Engineer: The surface in question is a mostly helical patch on a Bacteroidota thioredoxin, with some loop and a little strand alongside. The binder is a nanobody, numbered sequentially rather than by an antibody scheme.

The target sequence: MYKALFFIAVMTLYSNIHAQQNQVVFDTIAKKDILIGECNREGLMLPVFAEFYSLEYGSYNPDPETLPLLAAFGNDYRIVIVMASWCGDSKEQVPRFLKIADSFGFPEADIRIFSVDKNKTASGFEDELVLYNVSLVPTFIFYRGDEEFGRIVETPVESLEKDWLKILVK

The starting nanobody: QVQLVETGGGLVQAGGSLRLSCATSGFTSDIKYSGWYRQAPGKERELVASINNRGRLNYADSVKGRFTISRDNAKNTISLEMNSLKPDDTAVYYCNIFRVGDGLVLNWGQGTQVTVSS

Modelled complex:
């Protein structure tokens, strides 16, 4: 009895820790289901976001002259995306950004994605999200190790791929 | 006016070698990237080799170990040494440069024909 209850509690804790990805919750401020916390491509294909992911990823054609230039500066950096599934700009720009990354072979493993609520936070990730200092979504943040060397905020100035390249050549 | 002029193309037998050269002029901004591309009939233009301003090299898998890109800043030239040529290397070869002037600027040469006969 005691060992079985302890085992159940440990399994519940363990499952909760490993199940932080791709969470969908009802948001009382937005009055709808939202994607919250860290997510991956499977999370962006959940019903709450799949329509937008499929549309924008499928229809966006990154500039073919820019893609080889992006590849020429390597992939020795990582990217953090802070987005919101309820945000129009996130619905448009995040799938396009991922299409660009795939189109020149940027590793999926080097992209972390966080989806936030109206307060720009997510349960379980509050401390990490504060460090990213994000006030507008989506935001794409470029790191070498722990050092940020650029970001794209909300929408691009020229295009996502050209703004990306501008960050790399600084 | 910005000019990129490719030279060194021509007809060569399979297994042979060619050296392409791209002379650049007409600008003052630093070159961030130099590349050689090729386009065969009925195919899309593809990257062959590139070198950036930090010395990072990239090669297409199909040319790796056979082709070498280099840049001579003193002569303002970009070279492509092509060894062990194959009929599949037959294409028009273009050089390009990427620089930051008044904005992001990509300039292309007019191209030079390389034909590799079996």
């Amino acid at each position: 009895m005691y060992k079985a209850l302890f085992f159940i509690a440990v399994m519940t804790l363990y499952s909760n820790i490993h199940a932080q990805q791709n969470q969908v919750v009802f948001d009382t401020i937005a009055k709808k289901d939202i994607l919250i916390g860290e997510c991956n491509r499977e999370g962006l294909m959940l019903p709450v976001f799949a329509e937008f992911y499929s549309l924008e990823y499928g229809s966006y054609n990154p500039d073919p002259e820019t893609l080889p230039l992006l590849a020429a500066f390597g992939n020795d950096y990582r990217i953090v995306i802070v987005m919101a599934s309820w945000c129009g700009d996130s619905k448009e720009q995040v799938p396009r950004f991922l299409k660009i990354a795939d189109s020149f072979g940027f590793p999926e493993a080097d992209i972390r994605i966080f989806s936030v609520d109206k307060n720009k936070t997510a349960s379980g990730f509050e401390d990490e999200l504060v460090l990213y200092n994000v006030s507008l979504v989506p935001t794409f943040i470029f790191y070498r190790g722990d050092e940020e060397f650029g970001r794209i905020v909300e929408t691009p100035v020229e295009s996502l791929e050209k703004d990306w390249l501008k960050i790399l050549v600084k | 006016q910005v000019q990129l002029v490719e030279t060194g193309g021509g007809l060569v037998q399979a297994g042979g070698s060619l050296r392409l050269s791209c002379a650049t002029s007409g600008f003052t901004s630093d070159i961030k990237y130099s590349g050689w591309y090729r386009q065969a009939p009925g195919k899309e233009r593809e990257l062959v080799a590139s070198i950036n301003n930090r010395g990072r090299l990239n090669y297409a898998d199909s040319v790796k170990g056979r082709f070498t890109i280099s840049r001579d800043n003193a002569k303002n030239t970009i070279s492509l040494e092509m060894n062990s040529l194959k009929p599949d290397d037959t294409a028009v070869y273009y050089c390009n440069i990427f620089r930051v002037g008044d904005g992001l600027v990509l300039n292309w040469g007019q191209g030079t024909q390389v034909t590799v006969s079996s």

Analyst: Every structure and every effect on binding here is computed, and none is measured. The starting nanobody, our first parent sequence, has no reliable predicted placement on the target.

Engineer: What about N53F, in the binder's CDR2?

Analyst: N53 has no dependable contacts, and the swap is expected to reduce affinity. Phenylalanine offers more nonpolar surface, but the placement stays uncertain.

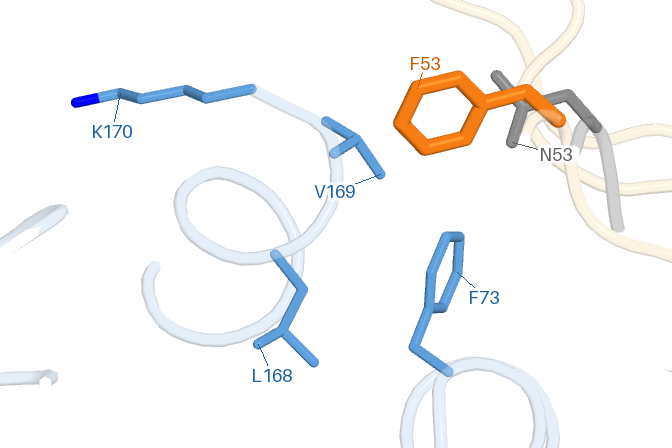
Binder swap N53F, with the old side chain gray, the new one orange, and target residues F73, L168, V169 and K170 blue. In every panel, a dashed line is a polar contact in that particular model; the text goes by what most predictions agree on, which may be fewer bonds.

Engineer: And N52M, next door?

Analyst: This design scores below the parent sequence. Trading an amide for a flexible, oily side chain leaves the binding mode unresolved.

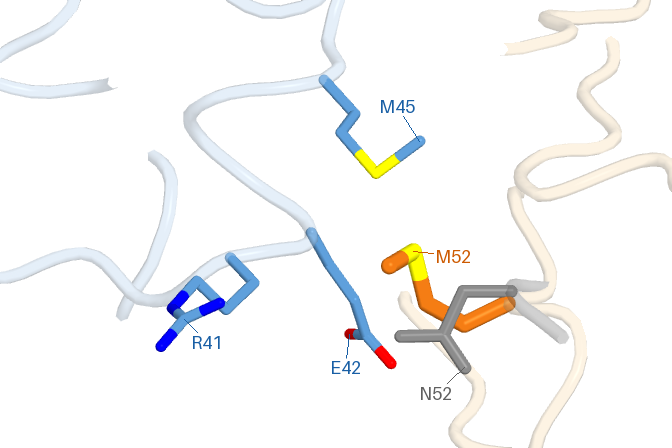
N52M with target R41, E42 and M45, the parent overlaid on the new pose.

Engineer: S50R puts a long, positive side chain into CDR2. What happens?

Analyst: Predicted affinity falls. Neither residue has a trustworthy partner on the target, so contacts can't explain why.

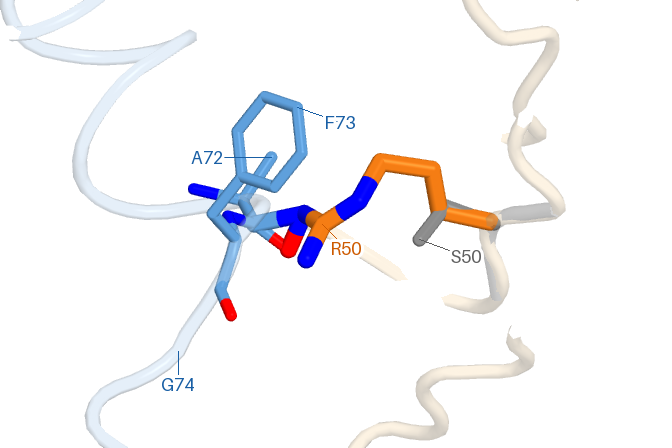
S50R with target A72, F73 and G74, the parent overlaid on the new pose.

Engineer: How about R54E+L106N?

Analyst: That reverses a CDR2 charge and makes a CDR3 leucine polar. The result is a poorer predicted binder, still without a settled position, and the two effects can't be separated.

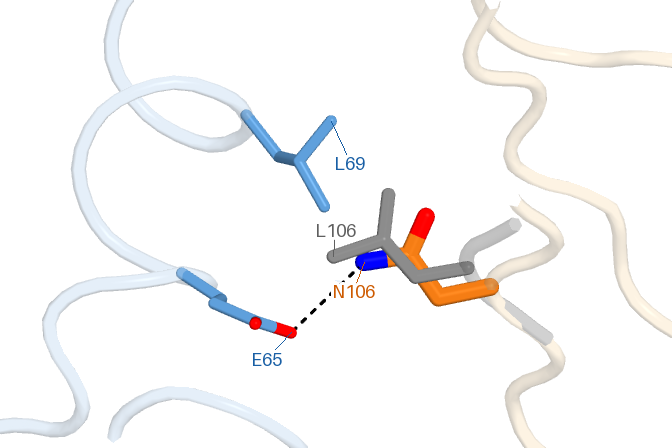
L106N with target E65 and L69.

Engineer: What does a positive charge do through N52K?

Analyst: It is predicted to be harmful, like methionine at this CDR2 position. No dependable contact emerges.

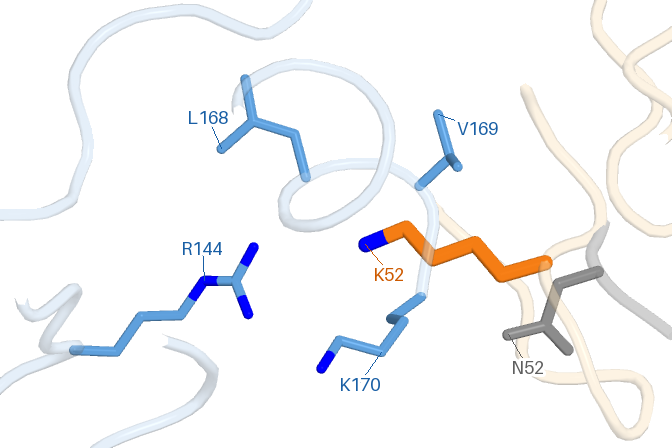
N52K with target R144, L168, V169 and K170, the parent superposed on the new pose.

Engineer: And Y33R, in CDR1?

Analyst: Replacing the aromatic ring with a charged chain is expected to reduce affinity. The structures are too uncertain to supply a reason.

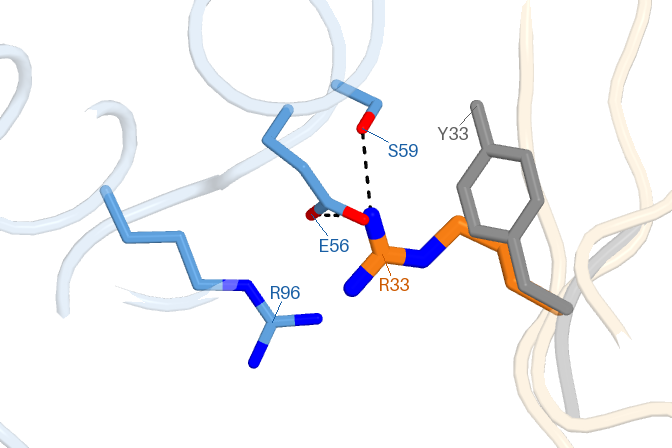
Y33R with target E56, S59 and R96, the parent superposed on the new pose.

Engineer: S50A+L104I removes a CDR2 hydroxyl and moves a side-chain branch in CDR3. How does it fare?

Analyst: It scores below the parent sequence, and where it sits remains unclear.

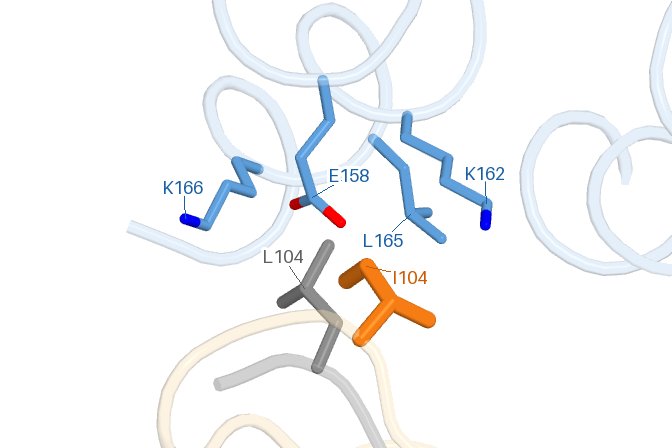
L104I with target E158, K162, L165 and K166.

Engineer: What about R56H+V100I?

Analyst: A CDR2 arginine becomes a shorter, mostly neutral ring, and a CDR3 valine gains a carbon. Predicted affinity falls, with no credible interface to interpret.

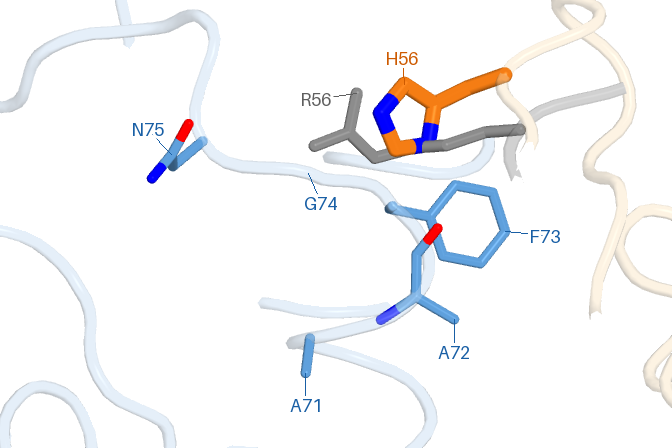
R56H, from the paired swap, with target A71 through N75.

Engineer: And R56H alone?

Analyst: It too is a poorer predicted binder with an uncertain placement, so histidine is unfavorable even without V100I.

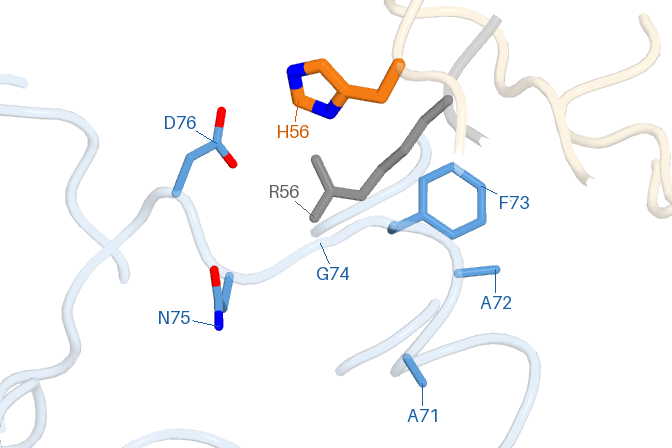
R56H with target A71 through D76.

Engineer: S50T keeps the hydroxyl and adds a methyl. What follows?

Analyst: The swap is predicted to be harmful, again with no reliable contacts. The starting nanobody remains the parent sequence.

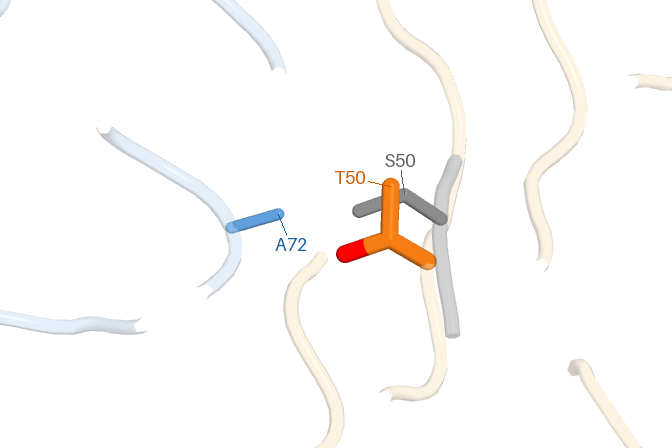
S50T with target A72.

Engineer: How does N52M+F98Y do?

Analyst: This pairs the CDR2 methionine with a new hydroxyl on a CDR3 ring. It scores below the parent and finds no clear position. Since N52M alone also loses ground, tyrosine's own effect is unknown.

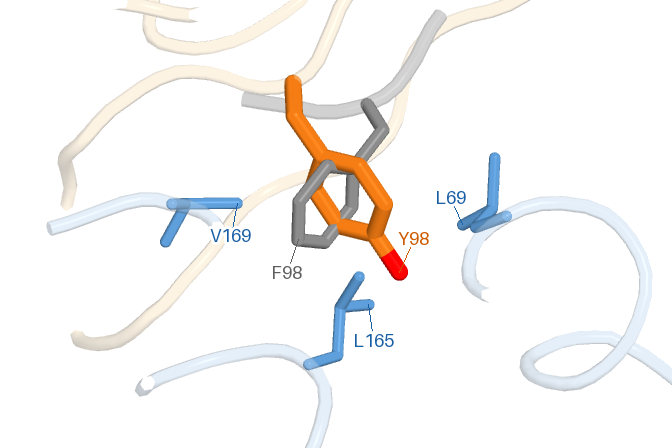
F98Y with target L69, L165 and V169.

Engineer: What about N58T, in CDR2?

Analyst: N58 has no contacts we can trust. With threonine, predicted affinity rises, and this design becomes the parent sequence. The nanobody now has a well-defined modelled position, in which T58 only grazes target A72. So light a touch hardly explains the gain. The branched side chain may instead help shape CDR2.

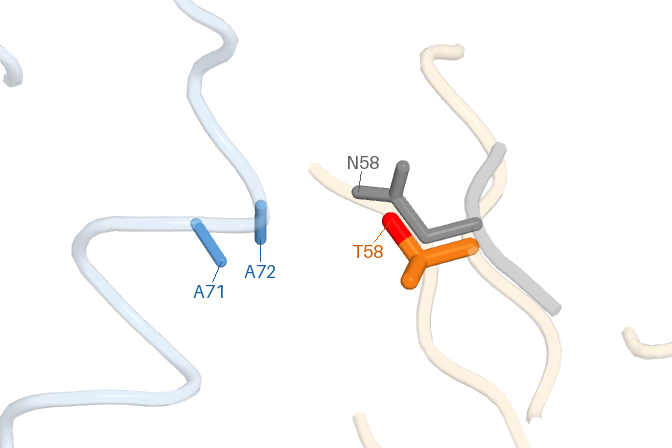
N58T with target A71 and A72.

Engineer: With T58 in place, what does R56H do?

Analyst: Binder R56 now rests against target F73 and G74, where a helix gives way to a loop. The swap is expected to reduce affinity sharply, and the defined placement is lost. Histidine probably lacks the reach and flexibility to lie along that stretch.

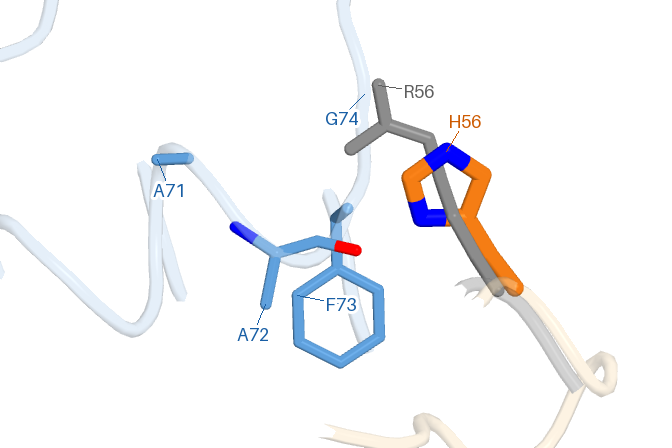
R56H in the T58 background, with target A71, A72, F73 and G74.

Engineer: And two CDR2 tyrosines, R54Y+R56Y?

Analyst: Binder R54 sits near target R144, another positive charge, while R56 lies on target F73 and G74. This design scores far below the parent sequence and has no reliable placement. Any relief of charge repulsion seems to be outweighed. Losing R56 is a plausible cause given the histidine result, but the pair doesn't isolate it. Both arginines stay.

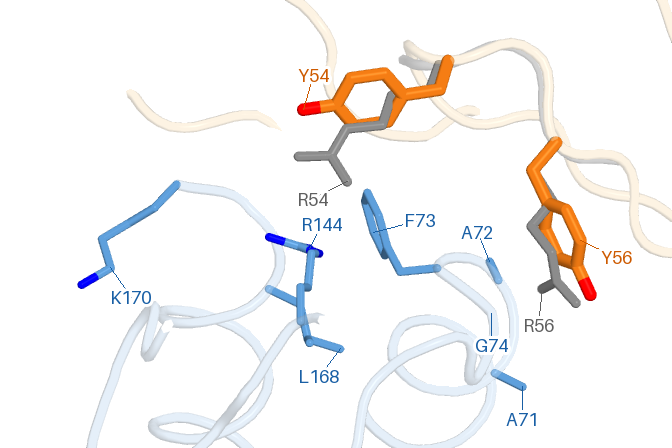
R54Y+R56Y with target A71 through G74, R144, L168 and K170.

Engineer: What happens with F98L, in CDR3?

Analyst: Binder F98 presses against two helical leucines of the target, L69 and L165. The swap gives a far better predicted binder and is carried forward. L98 keeps both partners. Elsewhere, binder R56 gains contact with target A72, and binder L104 shifts from target K162 to L165. The smaller side chain likely lets the surrounding loops settle closer while preserving the nonpolar match.

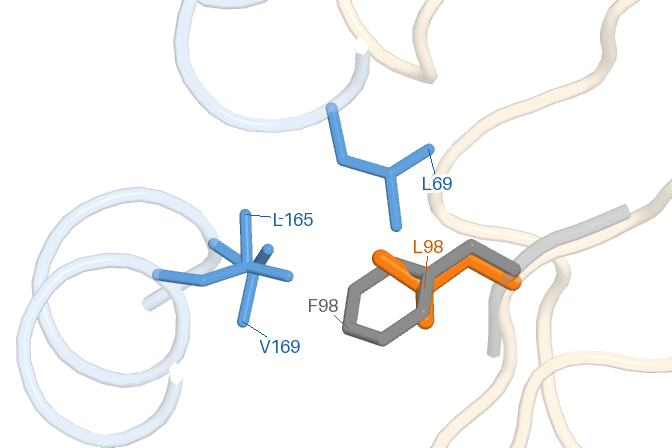
F98L with target L69, L165 and V169.

Engineer: What about N52T+N53F on that parent sequence?

Analyst: In CDR2, N52 hydrogen-bonds to the backbone of target A72 and leans on F73, while binder N53 just brushes target F73 and V169. Together the swaps are expected to enhance affinity, and both are kept. T52 gives up the hydrogen bond but nestles against A72 and F73, and F53 makes fuller contact with F73 and V169. Better cover of this nonpolar patch probably pays for the lost bond. Neither swap can take sole credit: N53F alone is predicted to be harmful in the starting nanobody, so its value may depend on context.

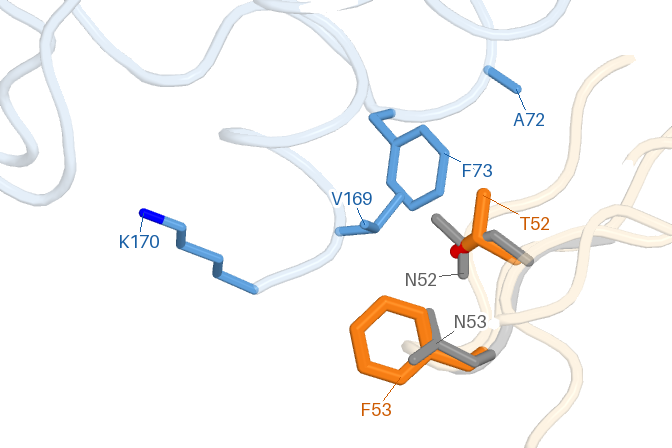
N52T+N53F with target A72, F73, V169 and K170.

Engineer: And L98W, back in CDR3?

Analyst: Binder L98 sits against target L69 and L165. With tryptophan, predicted affinity falls steeply, so leucine stays. W98 touches both leucines and also reaches target F73 and V169, but its neighbors lose out. Binder Y33 comes off F73, and binder L104 leaves L165 and V169 for target K162. The bulky ring seems to crowd out other side chains, which fits leucine also scoring above phenylalanine. One residue can gain contacts while the interface as a whole suffers.

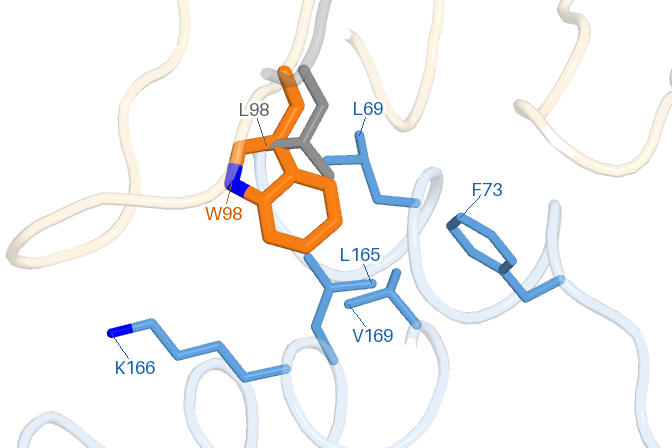
L98W with target L69, F73, L165, K166 and V169.

Engineer: Which design comes out best overall?

Analyst: N52T+N53F+N58T+F98L, a far better predicted binder than the start, with a confidently modelled interface.

Its sequence: QVQLVETGGGLVQAGGSLRLSCATSGFTSDIKYSGWYRQAPGKERELVASITFRGRLTYADSVKGRFTISRDNAKNTISLEMNSLKPDDTAVYYCNILRVGDGLVLNWGQGTQVTVSS

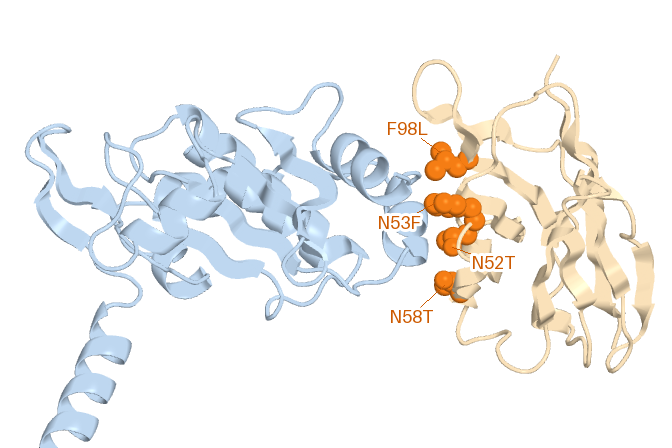
The whole final complex, with the target pale blue, the binder pale orange, and side chains that differ from the start as orange spheres.

Engineer: So what does this target want from a binder?

Analyst: The predictions favor close nonpolar cover of target L69, A72, F73, L165 and V169. In the binder's CDR3, that means a medium-sized aliphatic residue at 98, supported by L104 and L106. In CDR1, Y33 covers target L69, A72 and F73. In CDR2, a compact threonine at 52 and an aromatic ring at 53 are favored as a pair, and threonine at 58 is predicted to be helpful despite little direct contact.

Polar groups line the edges. Binder R56 hydrogen-bonds to the target backbone at A71 and A72, and binder R54 does so at L168 and K170 despite the nearby target R144. From the framework, R45 forms a salt bridge and W108 a hydrogen bond with target E65, though no swap tests either.

The predictions argue against large rings at binder position 98, against replacing the long arginine at 56 with a ring, and against adding bulk that pushes neighboring side chains off the nonpolar patch.